Biochemist: What does this site ask of a binder chemically? It looks like a greasy patch with charges around its rim.

Structural biologist: That is the problem. A loop offers an exposed aromatic ring and several aliphatic side chains, which call for nonpolar partners. Acids and bases sit close by, and each wants an opposite charge. The binder has to serve both without burying a charge against grease.

Biochemist: The target is an S-protein homolog from Cucurbita, and the binder is an 85-residue, three-helix minibinder. Here are the two chains.

Target sequence: MIINSCFAQSDSSLIDQFSNWEVDIVNDLKDSTLVAHCKSKDDDLGEHVIKPGDKYFWKFHENVLQTTLYWCNFSSKRGQASGQVFWPEKSHWLSDRCNRNTCIWVAKDDGISIRLGVFGLYELVYPWK
Starting binder sequence: MTEEERREKLIDAMLKFIEKLFKVQIENGEEPQISLEDAKEALKKLNGDEPYIHKFDVQFRVAVRTYKDEELIEALKEFEELLKQ

Folding the sequences together gives this model.
């Protein structure tokens, strides 16, 4: 997914983009695998072992009811973390941070961060415990 | 100040912030995904659409917290003052 207009959703497929989503779980740890187990109410995506530098991702369609929620458990050499990685929202928290219907969650030394926009910025959301 | 003048100053403040951000990122061994010329063209295309302006404020605040750079802090203040008007 390349954003030639780095700040804008610019074409007629915008409605499809609101309905079609992707969540990425990226392992940015250099010295540990990341184990991610993600699920929604209806789909258990299973446990995935993600090597340093690799990612696990899935795509899904969010219906007009906007009830889709994915929750993940994360485990690494740094400890454990868990939380929601996609949720029905009445605020703009996810949409302010995700890029064109792709939400990128990144395991770093301090926990699970979300990557913001096209500037390569990170915000820690779920610290390792 | 006219709305057109405010909008132009707002875009200029955003570009000023992005320029400083890219400089800081390069100094930290990071690689910006786009050029300043591409950023300028994209911002002109947005023509100050308010939903996207709010999104950049969120990101700019995260950038300031990340790098704690004095020039970024000052550029953020200038941008947010224009955003409030």

Structural biologist: Everything we discuss is computed: the structures are models, and each verdict on binding is a prediction drawn from the modelled interface, not a measurement. In the starting model, binder helix 1 sets I18, L21 and F22 against target F119, and the side chain of Q25 hydrogen-bonds to that residue's backbone. Helix 3 brings K55 to target D96, Q59 and V62 to L116, A63 to L121, and R65 to E123 as a salt bridge.

Biochemist: Take Q33M/V62Q/A63L first. What do those binder residues do beforehand?

Structural biologist: Q33, in a loop, grazes target R115 and V118. On helix 3, V62 packs against L116 and A63 against L121. With all three substitutions, predicted binding is sharply reduced, so the start remains the current lead. The model settles on no reliable pose, leaving no new contacts to read. One plausible factor is V62Q, which turns a polar group toward nonpolar L116, but the three changes can't be separated.

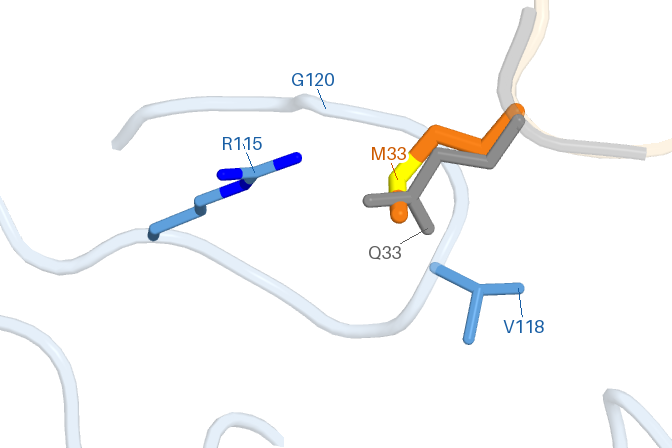
Q33M near target R115, V118 and G120, with the old side chain gray, the new one orange, the target's residues blue, and the variant laid onto the earlier design's pose. In every panel, a dashed line is a polar contact in that particular model; the description keeps to bonds found in a majority of the models.

Biochemist: And F56Q alone? F56 is on helix 3, between target F7 and F119.

Structural biologist: Predicted binding is essentially unchanged, and the substitution is not carried forward. Q56 only brushes F119, and neighboring F60 loses its own packing there. A polar amide is a poorer partner for an aromatic ring, so I would expect a cost; the contacts don't explain why none appears.

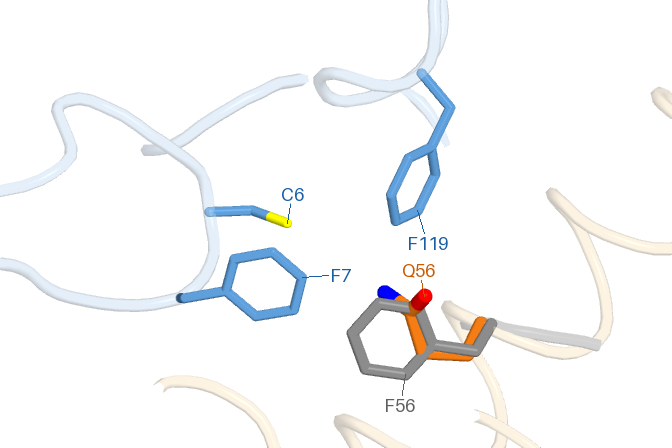
F56Q near target C6, F7 and F119.

Biochemist: Next, V58L/F60Y/Y67Q, all on helix 3 of the starting design.

Structural biologist: V58 packs on target D96, F60 on F119, and Y67 lightly touches L121. For this candidate, computed binding goes down steeply, and the lead stays put. Again there is no dependable pose. Y67Q trades an aromatic ring for a smaller polar group near a leucine, which may contribute, though the blame could lie with either partner.

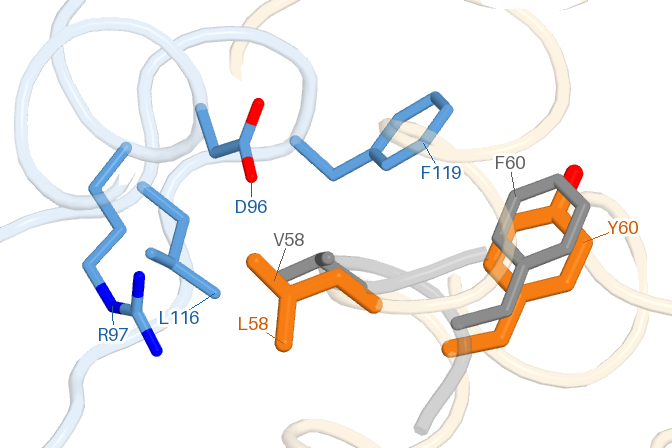
V58L and F60Y near target D96, R97, L116 and F119.

Biochemist: Does V58L look different in other company, as A39G/V58L/A63K?

Structural biologist: A39, on helix 2, just reaches target F7, while V58 and A63 hold their places against D96 and L121. Predicted binding is again far lower, and the starting design is kept. No trustworthy pose emerges. A63K puts a positive charge beside nonpolar L121, a likely mismatch, but V58L and A39G remain suspects too.

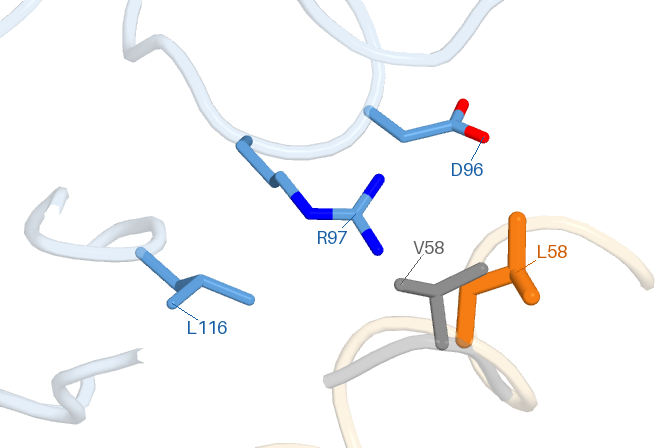
V58L near target D96, R97 and L116, with the variant laid onto the earlier design's pose.

Biochemist: Now A39G/L46I/K55F. K55 seems the one to watch, since it packs on D96 and its side chain hydrogen-bonds to the backbone of C98.

Structural biologist: A39 and L46, both on helix 2, also meet target F7 beforehand. Predicted binding is about the same, so nothing is adopted. G39 and I46 have no steady target contact, and F55 keeps D96 but loses the hydrogen bond. Elsewhere Q33 packs on F119, and the side chain of Q59 hydrogen-bonds to the backbone of D96. Those gains may offset the losses.

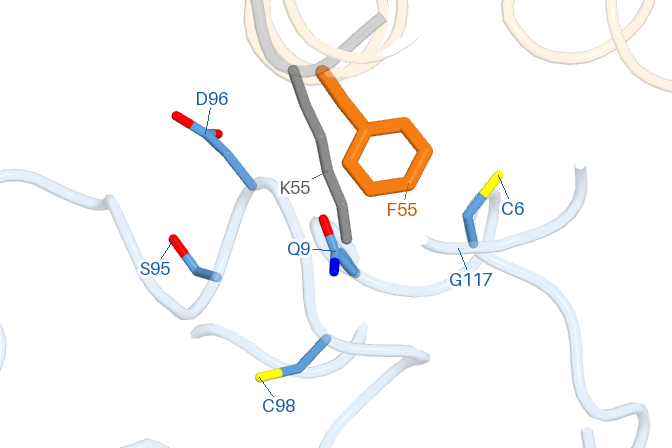
K55F near target C6, Q9, S95, D96, C98 and G117.

Biochemist: What about L21H/A42Y/Y52M, which touches all three helices?

Structural biologist: L21 packs on target F119, A42 on F7, and Y52 skims F7, A8 and Q9. Computed binding falls a long way, and the start is still the current lead. The model gives no pose worth interpreting. L21H makes a nonpolar contact with F119 more polar, a reasonable suspect, but the group can't be untangled.

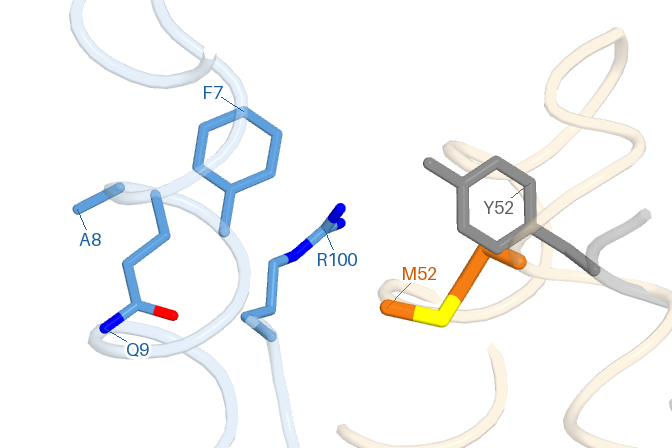
Y52M near target F7, A8, Q9 and R100.

Biochemist: Then A42L on its own, with A42 on helix 2 against target F7.

Structural biologist: Here predicted binding is improved, and A42L becomes the current lead. The credit belongs to this substitution, yet L42 itself only grazes V118. The rest of the interface shifts: Q33 packs on G120 and I34 on F119, while F60 leaves F119. Leucine's larger nonpolar surface may help, but the contacts explain the gain only in part.

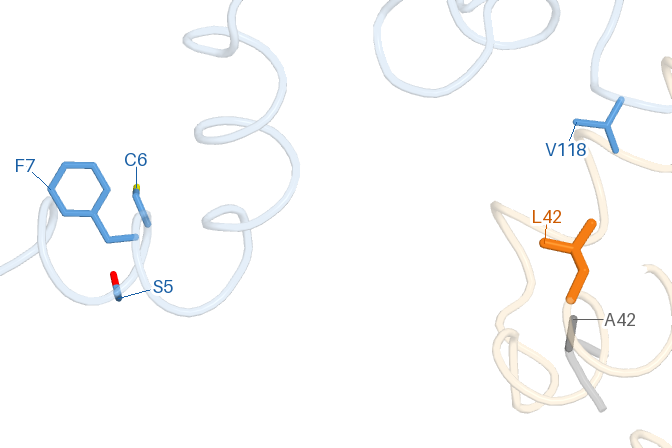
A42L near target S5, C6, F7 and V118.

Biochemist: With L42 in place, consider L21E/L42I/A63L.

Structural biologist: L21 packs on target F119, L42 brushes V118, and A63 rests on L121. Predicted binding is severely reduced; the A42L design stands. No reliable pose is found. L21E would set a negative charge against a nonpolar ring, an unfavorable pairing, although L42I and A63L may also do harm.

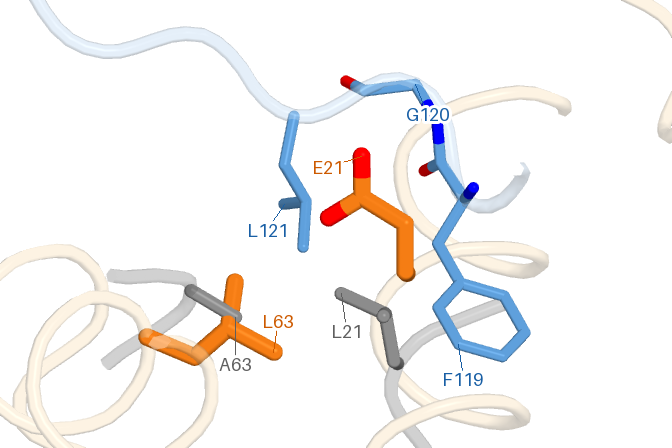
L21E and A63L near target F119, G120 and L121, with the variant laid onto the earlier design's pose.

Biochemist: L46N/H54R/F56L, also on the A42L design. What is each residue doing there?

Structural biologist: L46 has no steady target contact in this lead, H54 lightly touches D96, and F56 packs on F119. Computed binding goes up, and all three substitutions are carried forward with A42L. R54 forms a salt bridge with D96, L56 still packs on F119, and N46 stays out of contact. V58 gains R97, while L21 and Q59 leave F119 and I34 leaves V118. The new charge pair is the likeliest benefit, though the group hides each share.

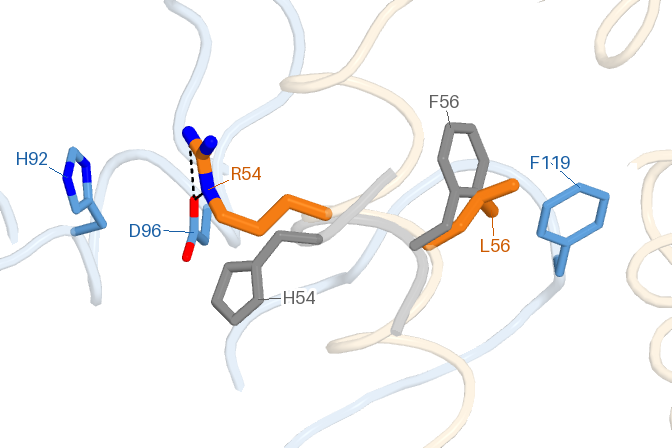
H54R and F56L near target H92, D96 and F119.

Biochemist: How does that lead take F22Y/Q25E/R65M?

Structural biologist: On helix 1, F22 packs on target F119 and the side chain of Q25 hydrogen-bonds to its backbone; on helix 3, R65 pairs with E123. Predicted binding is much reduced, so the lead is unaltered. There is no confident model of the new contacts. R65M removes the positive charge that answers E123, a probable loss, but the two helix 1 changes could matter as much.

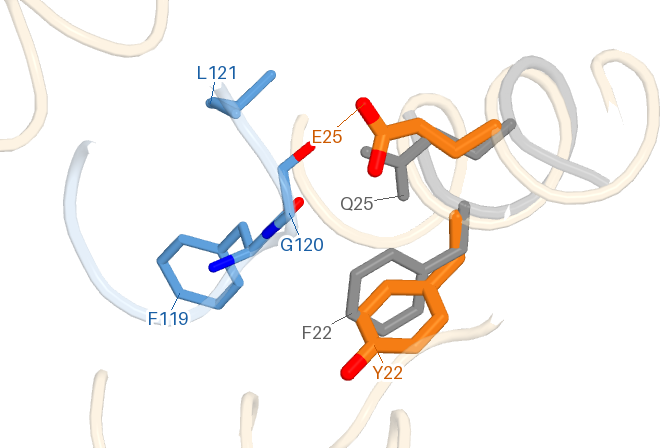
Q25E and F22Y near target F119, G120 and L121, with the variant laid onto the earlier design's pose.

Biochemist: F22L/Q33E/K55R keeps a nonpolar residue at 22 and a positive one at 55. Old contacts?

Structural biologist: F22 packs on target F119, Q33 skims V118 and G120, and K55 packs on D96. Predicted binding holds level, and the candidate is set aside. E33 gains a salt bridge with R115, R55 keeps D96, and L22 has no steady contact. L21 moves from L121 to F119. The new charge pair may be balanced by the lost aromatic packing.

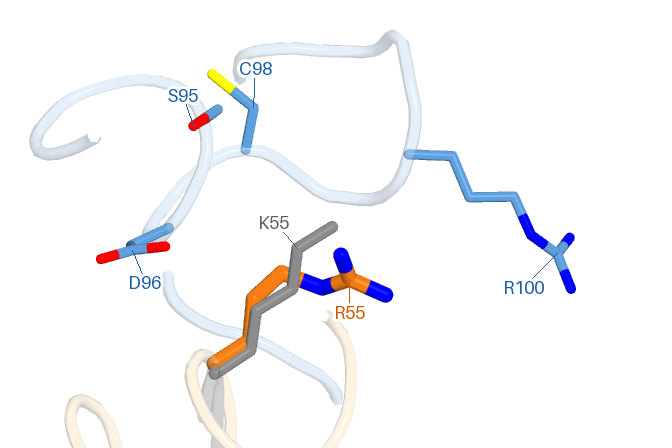
K55R near target S95, D96, C98 and R100.

Biochemist: Suppose position 33 takes a large aromatic instead, in Q33W/R54Y/Q59M.

Structural biologist: Before the change, Q33 grazes target V118 and G120, R54 is paired with D96, and Q59 packs on L116. Predicted binding is reduced, plainly though not drastically, and the lead holds. W33 packs on R115, V118, G120 and Y122; M59 covers L116, G117 and F119. I34 also gains V118, and the side chain of K55 hydrogen-bonds to the backbone of C98. But Y54 has no steady contact and V58 loses R97. Losing the charge pair with D96 may outweigh the extra packing.

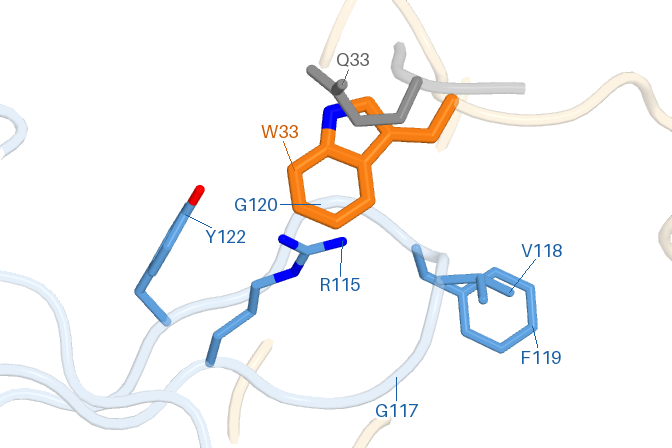
Q33W near target R115, G117, V118, F119, G120 and Y122.

Biochemist: A39G/A63E/Y67R returns to three positions we have already seen altered.

Structural biologist: In this lead, A39 brushes target F119, A63 packs on L121, and Y67 lightly meets G120 and L121. Computed binding drops sharply, and none of it is kept. The pose can't be trusted. A63E would place a charge against nonpolar L121, which could hurt, but the result belongs to the whole group.

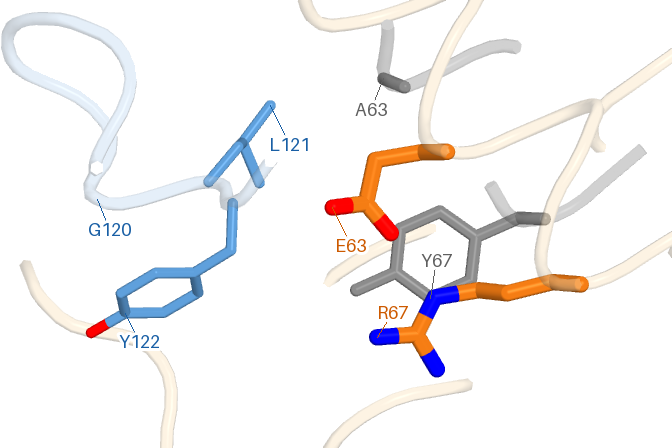
A63E and Y67R near target G120, L121 and Y122.

Biochemist: And D49Q, in a binder loop?

Structural biologist: D49 has no steady contact with the target. Predicted binding is unchanged, and the lead keeps D49. Q49 makes no steady contact either, so the simplest inference is that losing this charge matters little so far from the target.

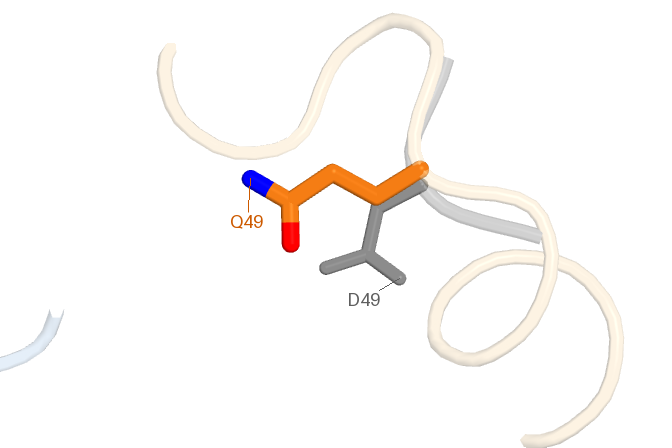
D49Q, with the old binder laid onto the new pose and no target residue close enough to be drawn.

Biochemist: Try Q33H/A63E/Y67M, where 67 becomes nonpolar rather than charged.

Structural biologist: Q33 skims target V118 and G120, A63 packs on L121, and Y67 touches G120 and L121. Predicted binding is again far weaker, and the lead carries on as it was. No firm pose comes out. Methionine is nonpolar but lacks tyrosine's aromatic ring, which may count against it; A63E and Q33H are equally open to suspicion.

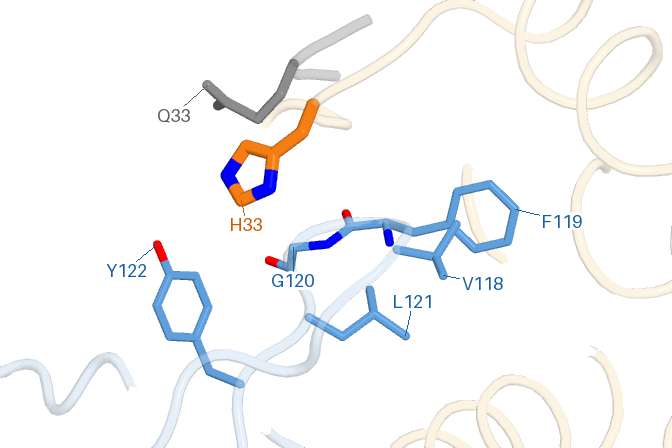
Q33H near target V118, F119, G120, L121 and Y122.

Biochemist: Q33E/L43I/P51R brings back the glutamate at 33 with different partners.

Structural biologist: Q33 again starts with light touches on target V118 and G120, while L43 and P51 have no steady contact. Predicted binding is improved, so all three join the current lead. E33 pairs with R115, R51 grazes F18, and I43 stays out of contact. A39 now packs on F119, while F22 lets go of it. Opposite charges at E33 and R115 probably help, but the same pair came with no gain beside F22L and K55R, so its share is uncertain.

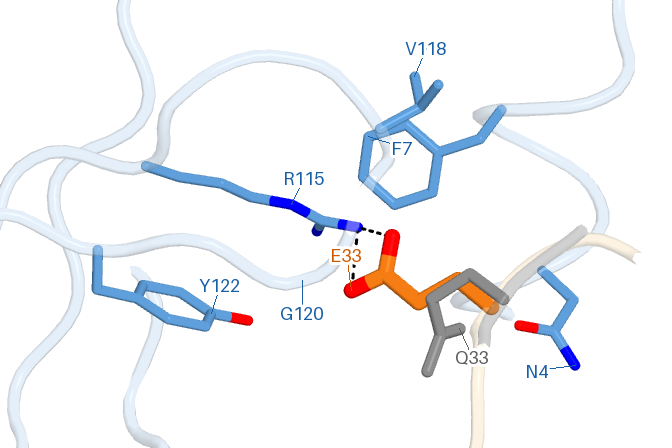
Q33E near target N4, F7, R115, V118, G120 and Y122, with the old binder laid onto the new pose.

Biochemist: What if that charge goes, in E33S/R51K/Y67V?

Structural biologist: E33 is bridged to target R115, R51 just reaches F18, and Y67 lightly touches G120 and L121. Predicted binding is heavily reduced; the lead retains all three residues. The side chain of S33 hydrogen-bonds to the backbone of V118, but K51 and V67 have no steady contact. F22 and Q59 gain F119, and I34 trades F119 for V118. Serine can't replace glutamate's charge opposite R115, a likely part of the loss, with the other two changes still in play.

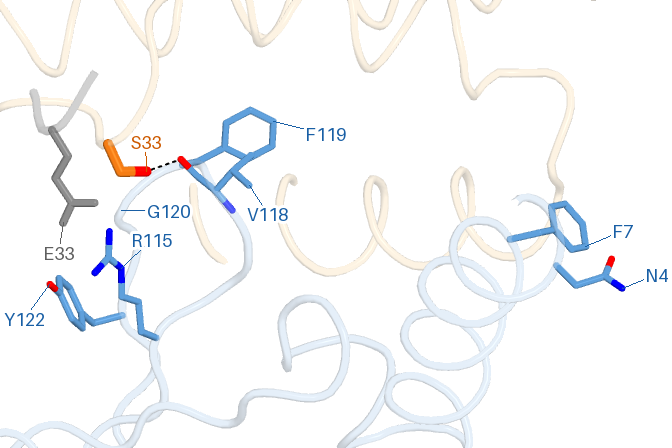
E33S near target N4, F7, R115, V118, F119, G120 and Y122.

Biochemist: A39F is a single change, so it should be easier to read. A39 packs on target F119.

Structural biologist: Computed binding goes down severely, and A39 stays. Yet F39 packs on both V118 and F119. L21 moves from L121 to F119, F22 gains F119, and I34 swaps F119 for V118. The added packing doesn't explain the loss; the ring may simply be too bulky here.

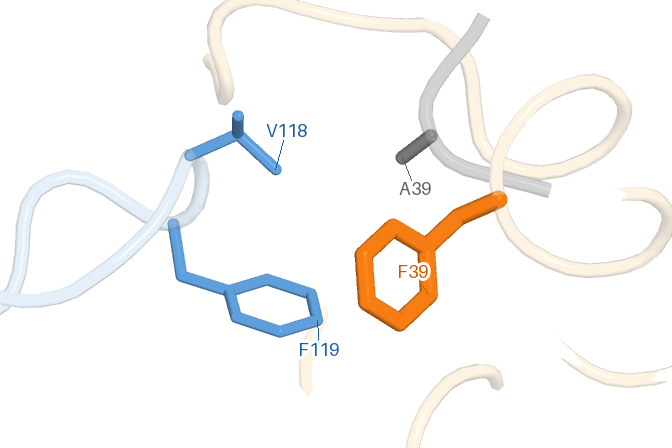
A39F near target V118 and F119.

Biochemist: And R54Y/K55D/A63F, on helix 3?

Structural biologist: R54 packs on target D96 and forms a salt bridge with it, K55 packs on the same acid, and A63 sits on L121. Predicted binding is drastically reduced, and the lead is untouched. No dependable pose results. Here D96 loses two positive neighbors and faces a negative one, a likely source of repulsion, though A63F may add to the damage.

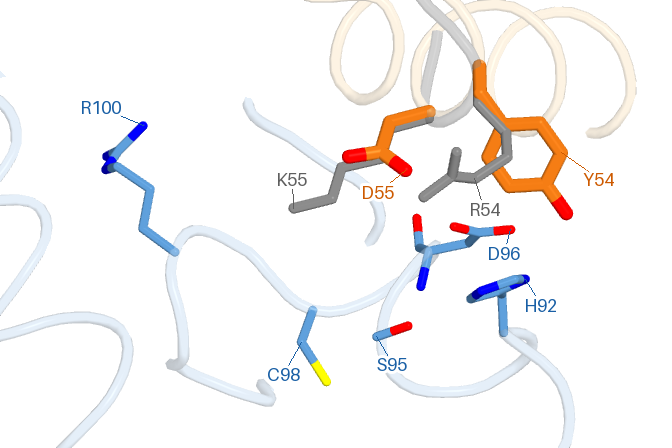
R54Y and K55D near target H92, S95, D96, C98 and R100, with the variant laid onto the earlier design's pose.

Biochemist: So which design stands at the end?

Structural biologist: The one carrying Q33E/A42L/L43I/L46N/P51R/H54R/F56L. Its predicted binding is far better than the start's, with a confidently modelled interface.

Final binder sequence: MTEEERREKLIDAMLKFIEKLFKVQIENGEEPEISLEDAKELIKKNNGDERYIRKLDVQFRVAVRTYKDEELIEALKEFEELLKQ

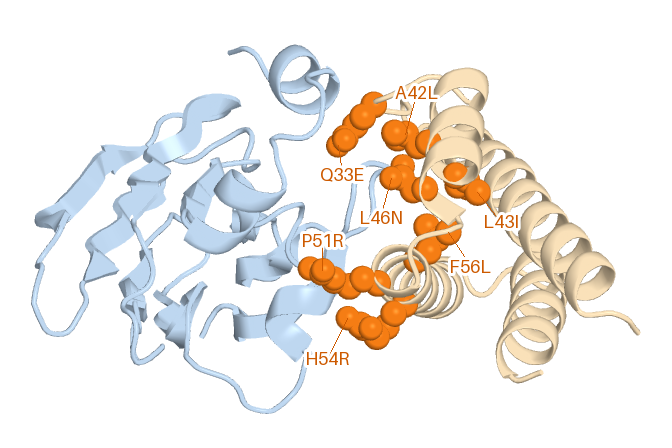
The whole final complex, with the target pale blue, the binder pale orange, and side chains that differ from the start shown as orange spheres.

Biochemist: What, then, does this target want from a binder?

Structural biologist: First, a nonpolar surface around target F119. The predictions favor I18, L21, I34 and L56 there, with Q25 hydrogen-bonding to the F119 backbone. Polar or charged replacements at 21 appear only in groups that fare badly. Position 56 is more forgiving, since F56Q alone costs nothing. L42 helps by itself, though its contacts are slight.

Second, matched charges. Keep positive side chains at 54 and 55 near D96, and R65 opposite E123. K55F is tolerated in one group, so 55 has some latitude; K55D appears only in a sharply weakened one. E33 suits R115, but its benefit depends on, or is masked by, what accompanies it.

Third, restraint where space seems short. A39F alone is strongly unfavorable, while A39G gives mixed results in groups. At 63, beside L121, leucine, phenylalanine, lysine and glutamate all coincide with large predicted losses, so small alanine is the safer choice, though no test isolates it. The same caution covers V58 and V62, near R97 and L116, and Y67, whose four replacements all lack its aromatic ring. The predictions favor keeping those residues and avoiding the idea that more contact always means better binding: W33 and F39 both add packing in candidates that fall behind.